Interviewer: The target is the FAS1-like dehydratase domain-containing protein from Candidatus Lokiarchaeota archaeon.

Target sequence: MRNNEYLKVGSKMEHIYNGLNRQDLKLYSQVGGDPNPIHYDDDIAQREGLKGANAQYIYPTGFIFNLFKKFFNYSRSFRVLELGIYQQELIYSNKHLFYSSYWRCGDSLYSKATLSKIEGNNYYFDIIQTLFRPIKVTDNEGIIIKRFEALKKGYGDGKDFEKDLKTRMISGNRILHYNERILLTGYIIIKI

Starting minibinder: MTELPRRLKIIVLEPDTDSYQRFDLTVSREGNGLRLRLTEDEGEPTPEEAERIARFRRALARSETKPGPVFVLPYDLPELREFLDEIFRR

A model of the two together, with the target as the first chain:
């Protein structure tokens, strides 16, 4: 089977992880990822100065690999030669912040690749991962109908959610309030 | 010091198959940002790497829940953490 027959410069692929959950992060911790409980326990994370449980720094990177496994229909006819990523982090007070991927529980992760160059059997893709953070659903009068993790009582203070908050109309005259941001950019080189 | 050439190892495991791939990891700082570069390690795993892979597989097999993502696992998490602390030290 020649899964790459439709690949040309400009070809795109996407994978979505909807709503990071604490059980997935705990499993990753148990298998060999960072075991620090700040990744699956909100109270401990908050004591360390974070808003709540968030992904281990390297955890999102697995979804880049997953993107290509899905696209090639699990034929496993490809090899990753090189992966480069750049993630901007803020260094404030302690080491937890430079590990933060900003991917908190409840946020969705969008992984996207765009084919930029083909050299023989080597395929070069531009990579971007973005975070989608739902905040709340309101009616037309601003009454909150649903609260998401980012606005959970006791963990969110609202201040880091409201700057540049976006809205989208959904069914039933309801308004979704959300935030989006780039987690990282990069490239991957795949041999097919 | 914006780039410290320290060779670390990373293992990418597929939870649903016996497949894996090994990489050399280079980490550097650029401003307040972090650059990671994984380059394929084509050689045979050392006995230590083989034991680490087996340990990851045993831990995964004992799990009651198995999500489907590809796992990216540092060969030695304490060493990676110490390196990151070093390059971000104030």

Designer: All structures and outcomes here are computed predictions, not measurements.

Interviewer: K66G changes a binder loop lysine with no lasting target contact. Would you expect a looser hold?

Designer: No, the predicted hold tightens, and this becomes the running best. Glycine makes no lasting contact either, and binder I10 leaves target I58. Contacts don't explain the gain; perhaps glycine lets the loop bend more easily.

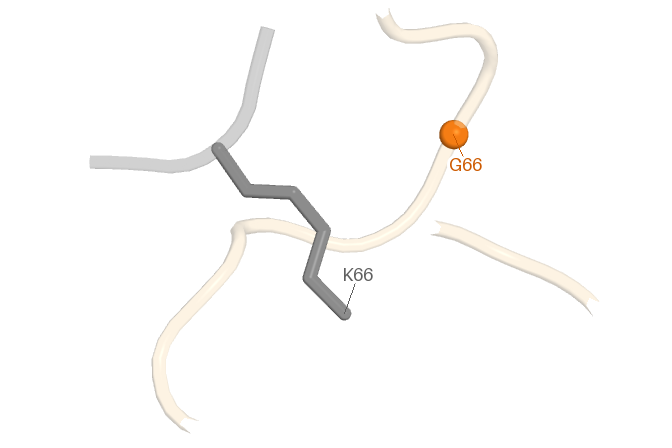
K66G, with the old binder overlaid on the new pose, old side chains gray and new ones orange; no target residue, otherwise blue, is close enough to draw. Here and below, any dashes link polar atoms that lie close in one sampled model; some don't hold up in repeat predictions, and the text doesn't count them.

Interviewer: L84K replaces a leucine in the binder's second helix that rests against target Y57. Is that favourable?

Designer: No, it is predicted to be unfavourable. Lysine loses that contact, and binder L77 leaves target D34. A charged tip probably suits the aromatic neighbour less than leucine does.

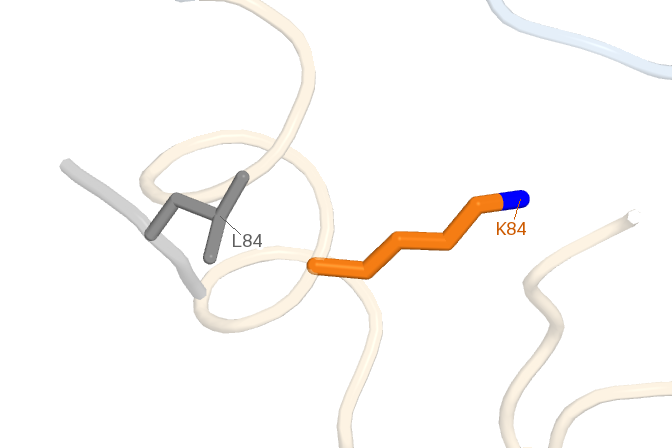
L84K, with the old binder overlaid on the new pose and no target residue near enough to show.

Interviewer: In N32D+A59F, the loop asparagine grazes target Q88 and E89, and the first-helix alanine meets target V31. Does this mutant retain, exceed or fall short of the running best?

Designer: Its predicted binding falls short. Aspartate still only skims the target, while phenylalanine reaches target L27, Q30 and V31. Binder L84 loses target Y57. The ring may crowd the site, but this pair cannot separate the edits.

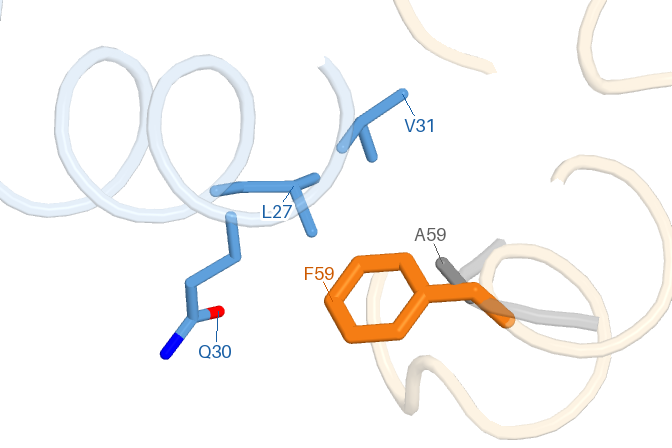
A59F beside target L27, Q30 and V31.

Interviewer: L34G removes a third-strand side chain where the backbone hydrogen-bonds to target Q87. Should the hold loosen?

Designer: No, the modelled hold is about unchanged, so leucine stays. Glycine keeps the bond, suggesting that the backbone does the main work here.

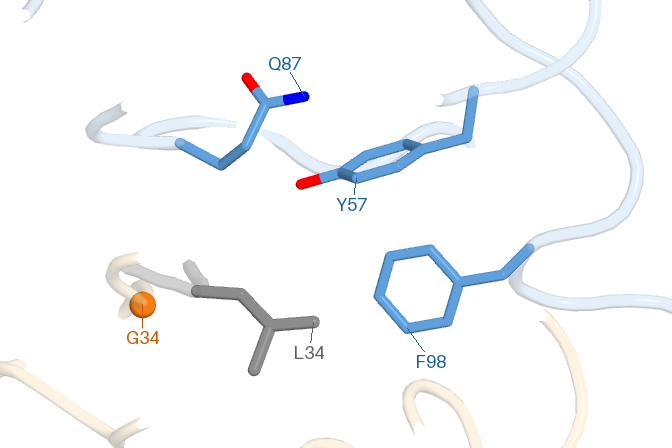
L34G with target Y57, Q87 and F98.

Interviewer: V12A+E14D shortens a first-strand valine touching target F65 and a loop glutamate salt-bridged to target K69. Is that favourable?

Designer: It is predicted to be neutral and isn't kept. Alanine still reaches target F65, and aspartate preserves the salt bridge, though with less side-chain contact. Retaining both interactions may be enough.

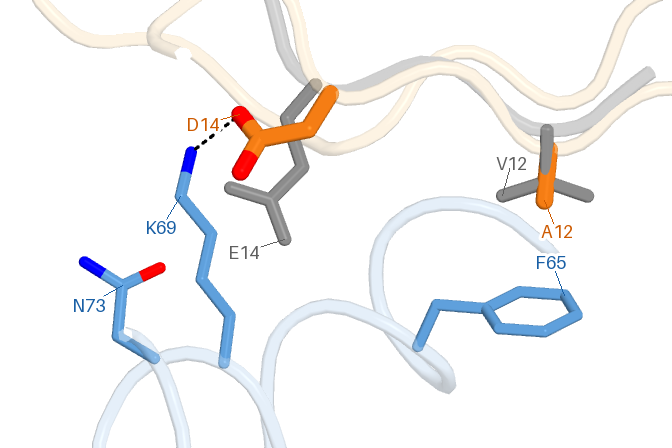
V12A+E14D near target F65, K69 and N73.

Interviewer: S63A+F88R changes a loop serine brushing target L27 and a second-helix phenylalanine against target Y92. How does it compare?

Designer: It exceeds the running best in predicted binding, so both edits carry forward alongside K66G. Alanine settles against target L27, and arginine forms a salt bridge with target E89. That glutamate also gains a backbone bond with binder N32 and contact with binder L34. Either the nonpolar fit or the charge pairing could be responsible.

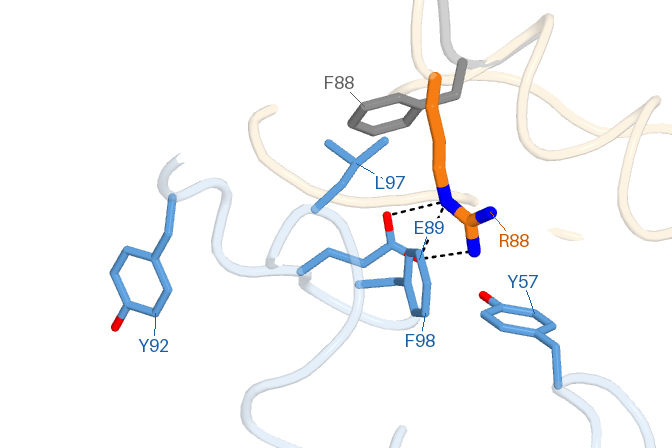
F88R with target Y57, E89, Y92, L97 and F98.

Interviewer: G68I+E79T alters a loop glycine whose backbone bonds to target N66, and a second-helix glutamate without lasting target contact. Would you expect loosening?

Designer: Yes, the predicted hold loosens greatly. Neither new residue engages the target, the bond disappears, and binder L77 loses contacts with target Y28 and G32. Branched isoleucine may resist a turn that glycine allows, though E79T could contribute.

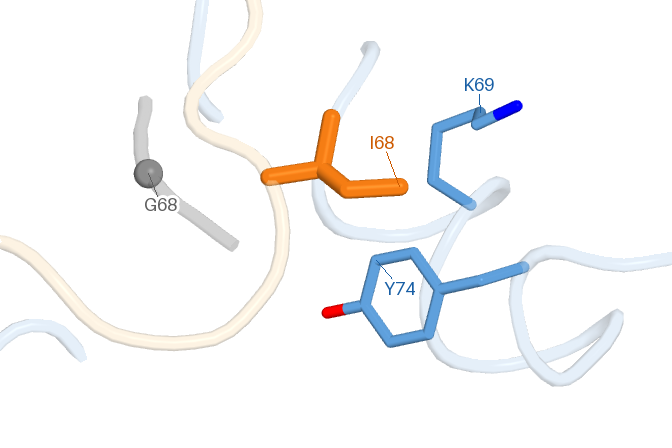
G68I near target K69 and Y74.

Interviewer: In E30I+L73Y, the second-strand glutamate lies against target Y86 with a backbone bond, and the fourth-strand leucine touches target Y28 and V31. Is the pair favourable?

Designer: No, the prediction is unfavourable. Isoleucine keeps its contacts, and tyrosine adds contact with target G32 and a bond to target Y28's backbone. However, binder F71 loses target L27 and V31, and binder R35 loses target Y86. Tyrosine may displace its neighbour, but neither edit is isolated.

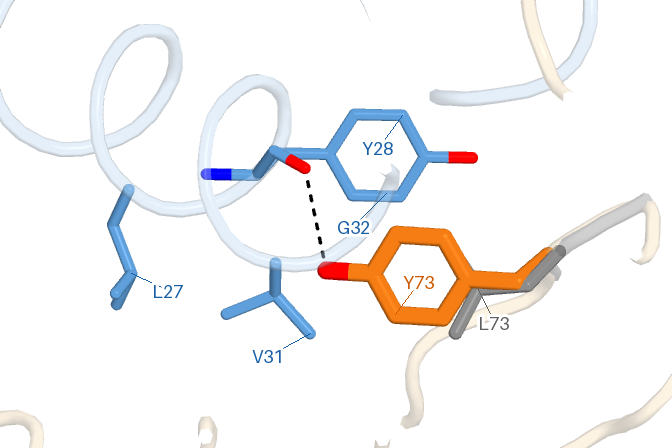
L73Y among target L27, Y28, V31 and G32.

Interviewer: N32L replaces the loop asparagine, now backbone-bonded to target E89. Where does this mutant stand?

Designer: It roughly retains the predicted binding and isn't adopted. Leucine trades the bond for contact with target Q88 and Y92, apparently an even exchange.

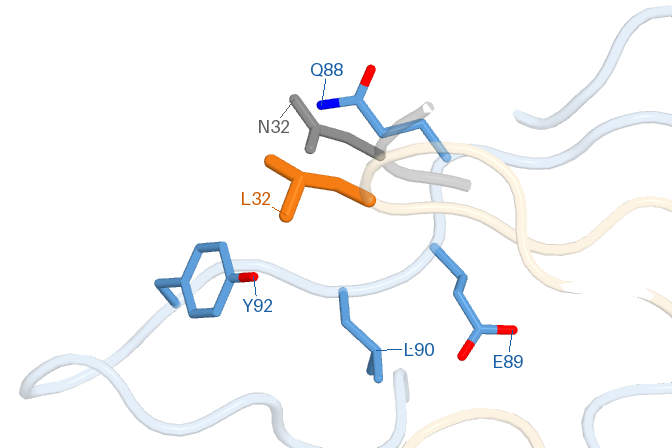
N32L beside target Q88, E89, L90 and Y92.

Interviewer: F71V shrinks a fourth-strand ring that touches target L27, Y28 and V31. Does the hold loosen?

Designer: Yes, in the model it does. Valine reaches only target Y28, and binder V70 loses its backbone bond to target N66. Valine is probably too short to span this hydrophobic patch.

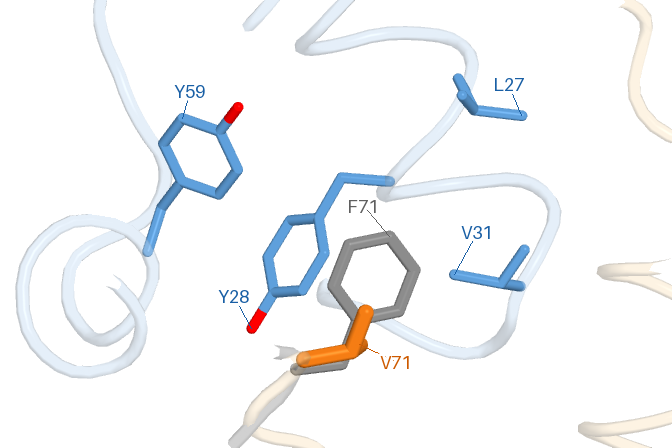
F71V with target L27, Y28, V31 and Y59.

Interviewer: L80P changes a second-helix leucine resting on target I58. Is that favourable?

Designer: No, it is computed to be unfavourable. Proline meets target P35 instead, and binder L77 comes away from target Y28 and G32. Proline lacks a backbone hydrogen-bond donor and may distort the helix.

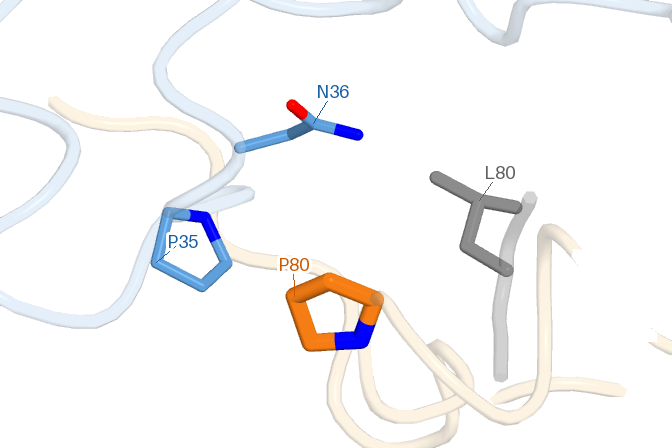
L80P near target P35 and N36, with the old binder overlaid on the new pose.

Interviewer: L77G concerns that helix's leucine touching target Y28, G32, D34 and Q56, with a backbone bond to target G32. How does it compare?

Designer: Predicted binding falls short. Glycine keeps none of those contacts, and binder P78 loses target D34. The leucine likely anchors this end of the helix, holding its backbone in bonding position.

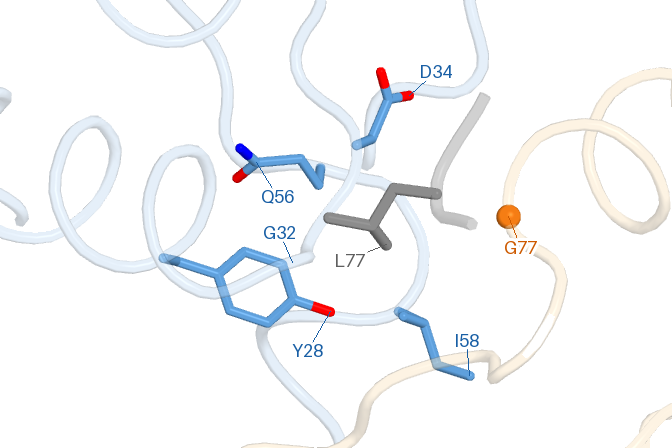
L77G with target Y28, G32, D34, Q56 and I58.

Interviewer: F23E replaces a second-strand phenylalanine lying against target F65 and V80. Would you expect a looser hold?

Designer: Yes, the predicted loss is large. Glutamate merely grazes target V80, while binder Q21 and E40 lose side-chain contacts with target R79 and L81, respectively. Removing the ring and putting charge beside a greasy surface probably both cost.

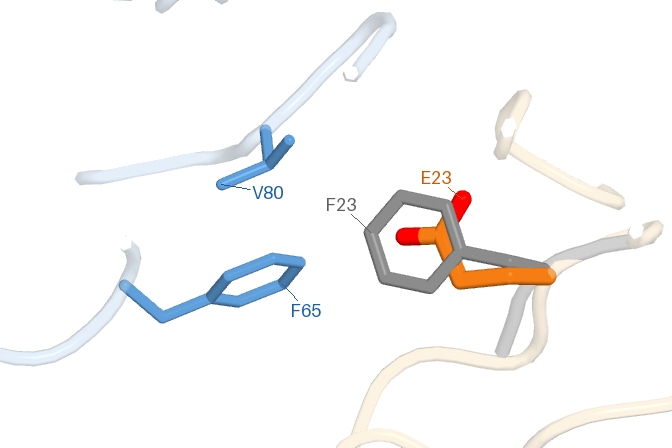
F23E beside target F65 and V80.

Interviewer: E40V+F71V pairs the earlier ring edit with one in the third strand. Binder E40 forms a salt bridge with target R79, and both touches and backbone-bonds to target L81. Is this favourable?

Designer: No, it is predicted to be strongly unfavourable, and the binder sits differently. V40 keeps the target L81 contacts but loses the salt bridge, while V71 hardly reaches target Y28. F71V alone costs less, so the missing charge pair probably adds to the damage.

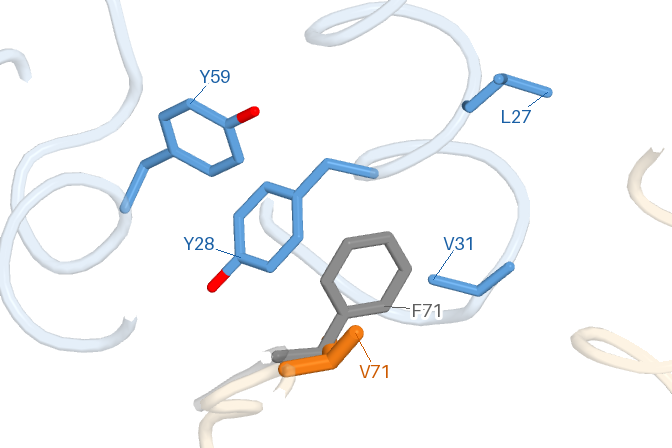
F71V in the double mutant, with target L27, Y28, V31 and Y59.

Interviewer: N32D now comes alone, at the asparagine backbone-bonded to target E89. Does it retain, exceed or fall short?

Designer: It retains about the same predicted binding, and asparagine stays. Aspartate keeps the bond and touches target Q88. This points toward A59F as the earlier pair's problem, although the running best has since changed.

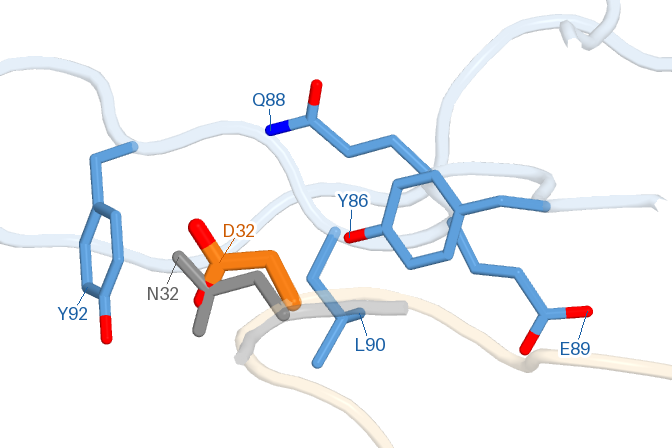
N32D with target Y86, Q88, E89, L90 and Y92.

Interviewer: In L36F+A50R, the third-strand leucine touches target Y57 and I85 and backbone-bonds to the latter. The first-helix alanine has no lasting target contact. Should the hold loosen?

Designer: Yes, it loosens in the prediction. Phenylalanine keeps target Y57 and the bond but loses side-chain contact with target I85. Arginine finds no target partner, and binder L77 leaves target Y28 and G32. The ring may fit poorly, though A50R cannot be excluded.

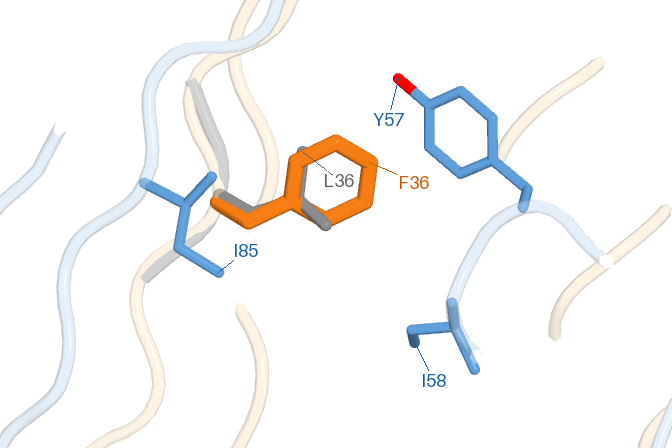
L36F beside target Y57, I58 and I85.

Interviewer: L36E changes that same leucine, against target Y57 and I85, by itself. Is it favourable?

Designer: No, it is modelled as unfavourable. Glutamate keeps target Y57 and the backbone bond, and adds a hydrogen bond to target Y99. Yet side-chain contact with target I85 goes again, and binder L77 loses contacts. Both replacements suggest this site prefers leucine's nonpolar shape.

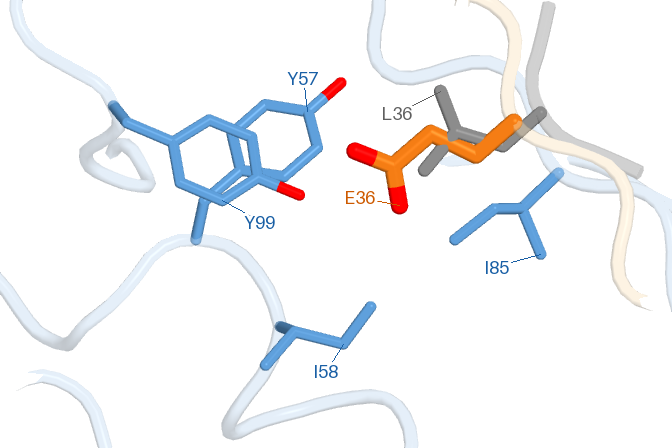
L36E with target Y57, I58, I85 and Y99.

Interviewer: Which design is best overall?

Designer: K66G+S63A+F88R, which has a confidently modelled interface and is predicted to bind better than the start.

Final sequence: MTELPRRLKIIVLEPDTDSYQRFDLTVSREGNGLRLRLTEDEGEPTPEEAERIARFRRALARAETGPGPVFVLPYDLPELREFLDEIRRR

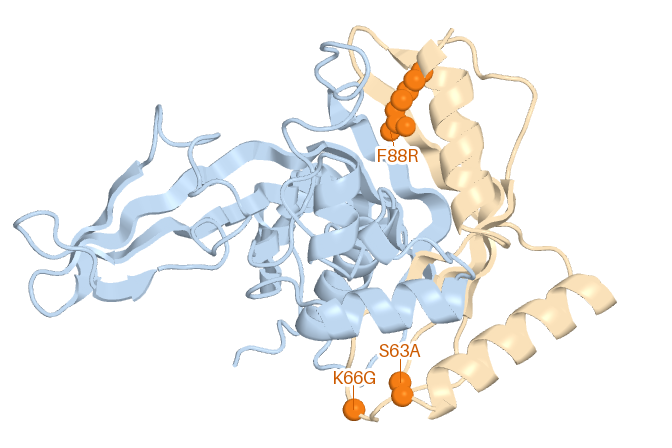
The final complex, with the target pale blue, the binder pale orange and side chains differing from the start as orange spheres.

Interviewer: What does this target want from a binder?

Designer: The predictions favour a strand that pairs with the target's backbone through binder positions 34, 36, 38 and 40, supported by well-fitted hydrophobic side chains. That means aromatic F23 against target F65 and V80, and aromatic F71 across target L27, Y28 and V31. Leucine suits binder position 36 beside target I85, and positions 77, 80 and 84 along the second helix.

They also favour complementary charges, with binder E40 facing target R79 and an acid at binder 14 facing target K69. Binder R88 opposite target E89 and A63 against target L27 are supported only as a pair. Glycine is favoured at binder 66 and probably 68, while positions 32 and 34 tolerate the substitutions tried.

The predictions argue against charges at binder 23, 36 or 84, shrinking 71 or 77, and proline at 80. Larger rings at binder 36, 59 and 73 are also suspect, though each appears only alongside another edit.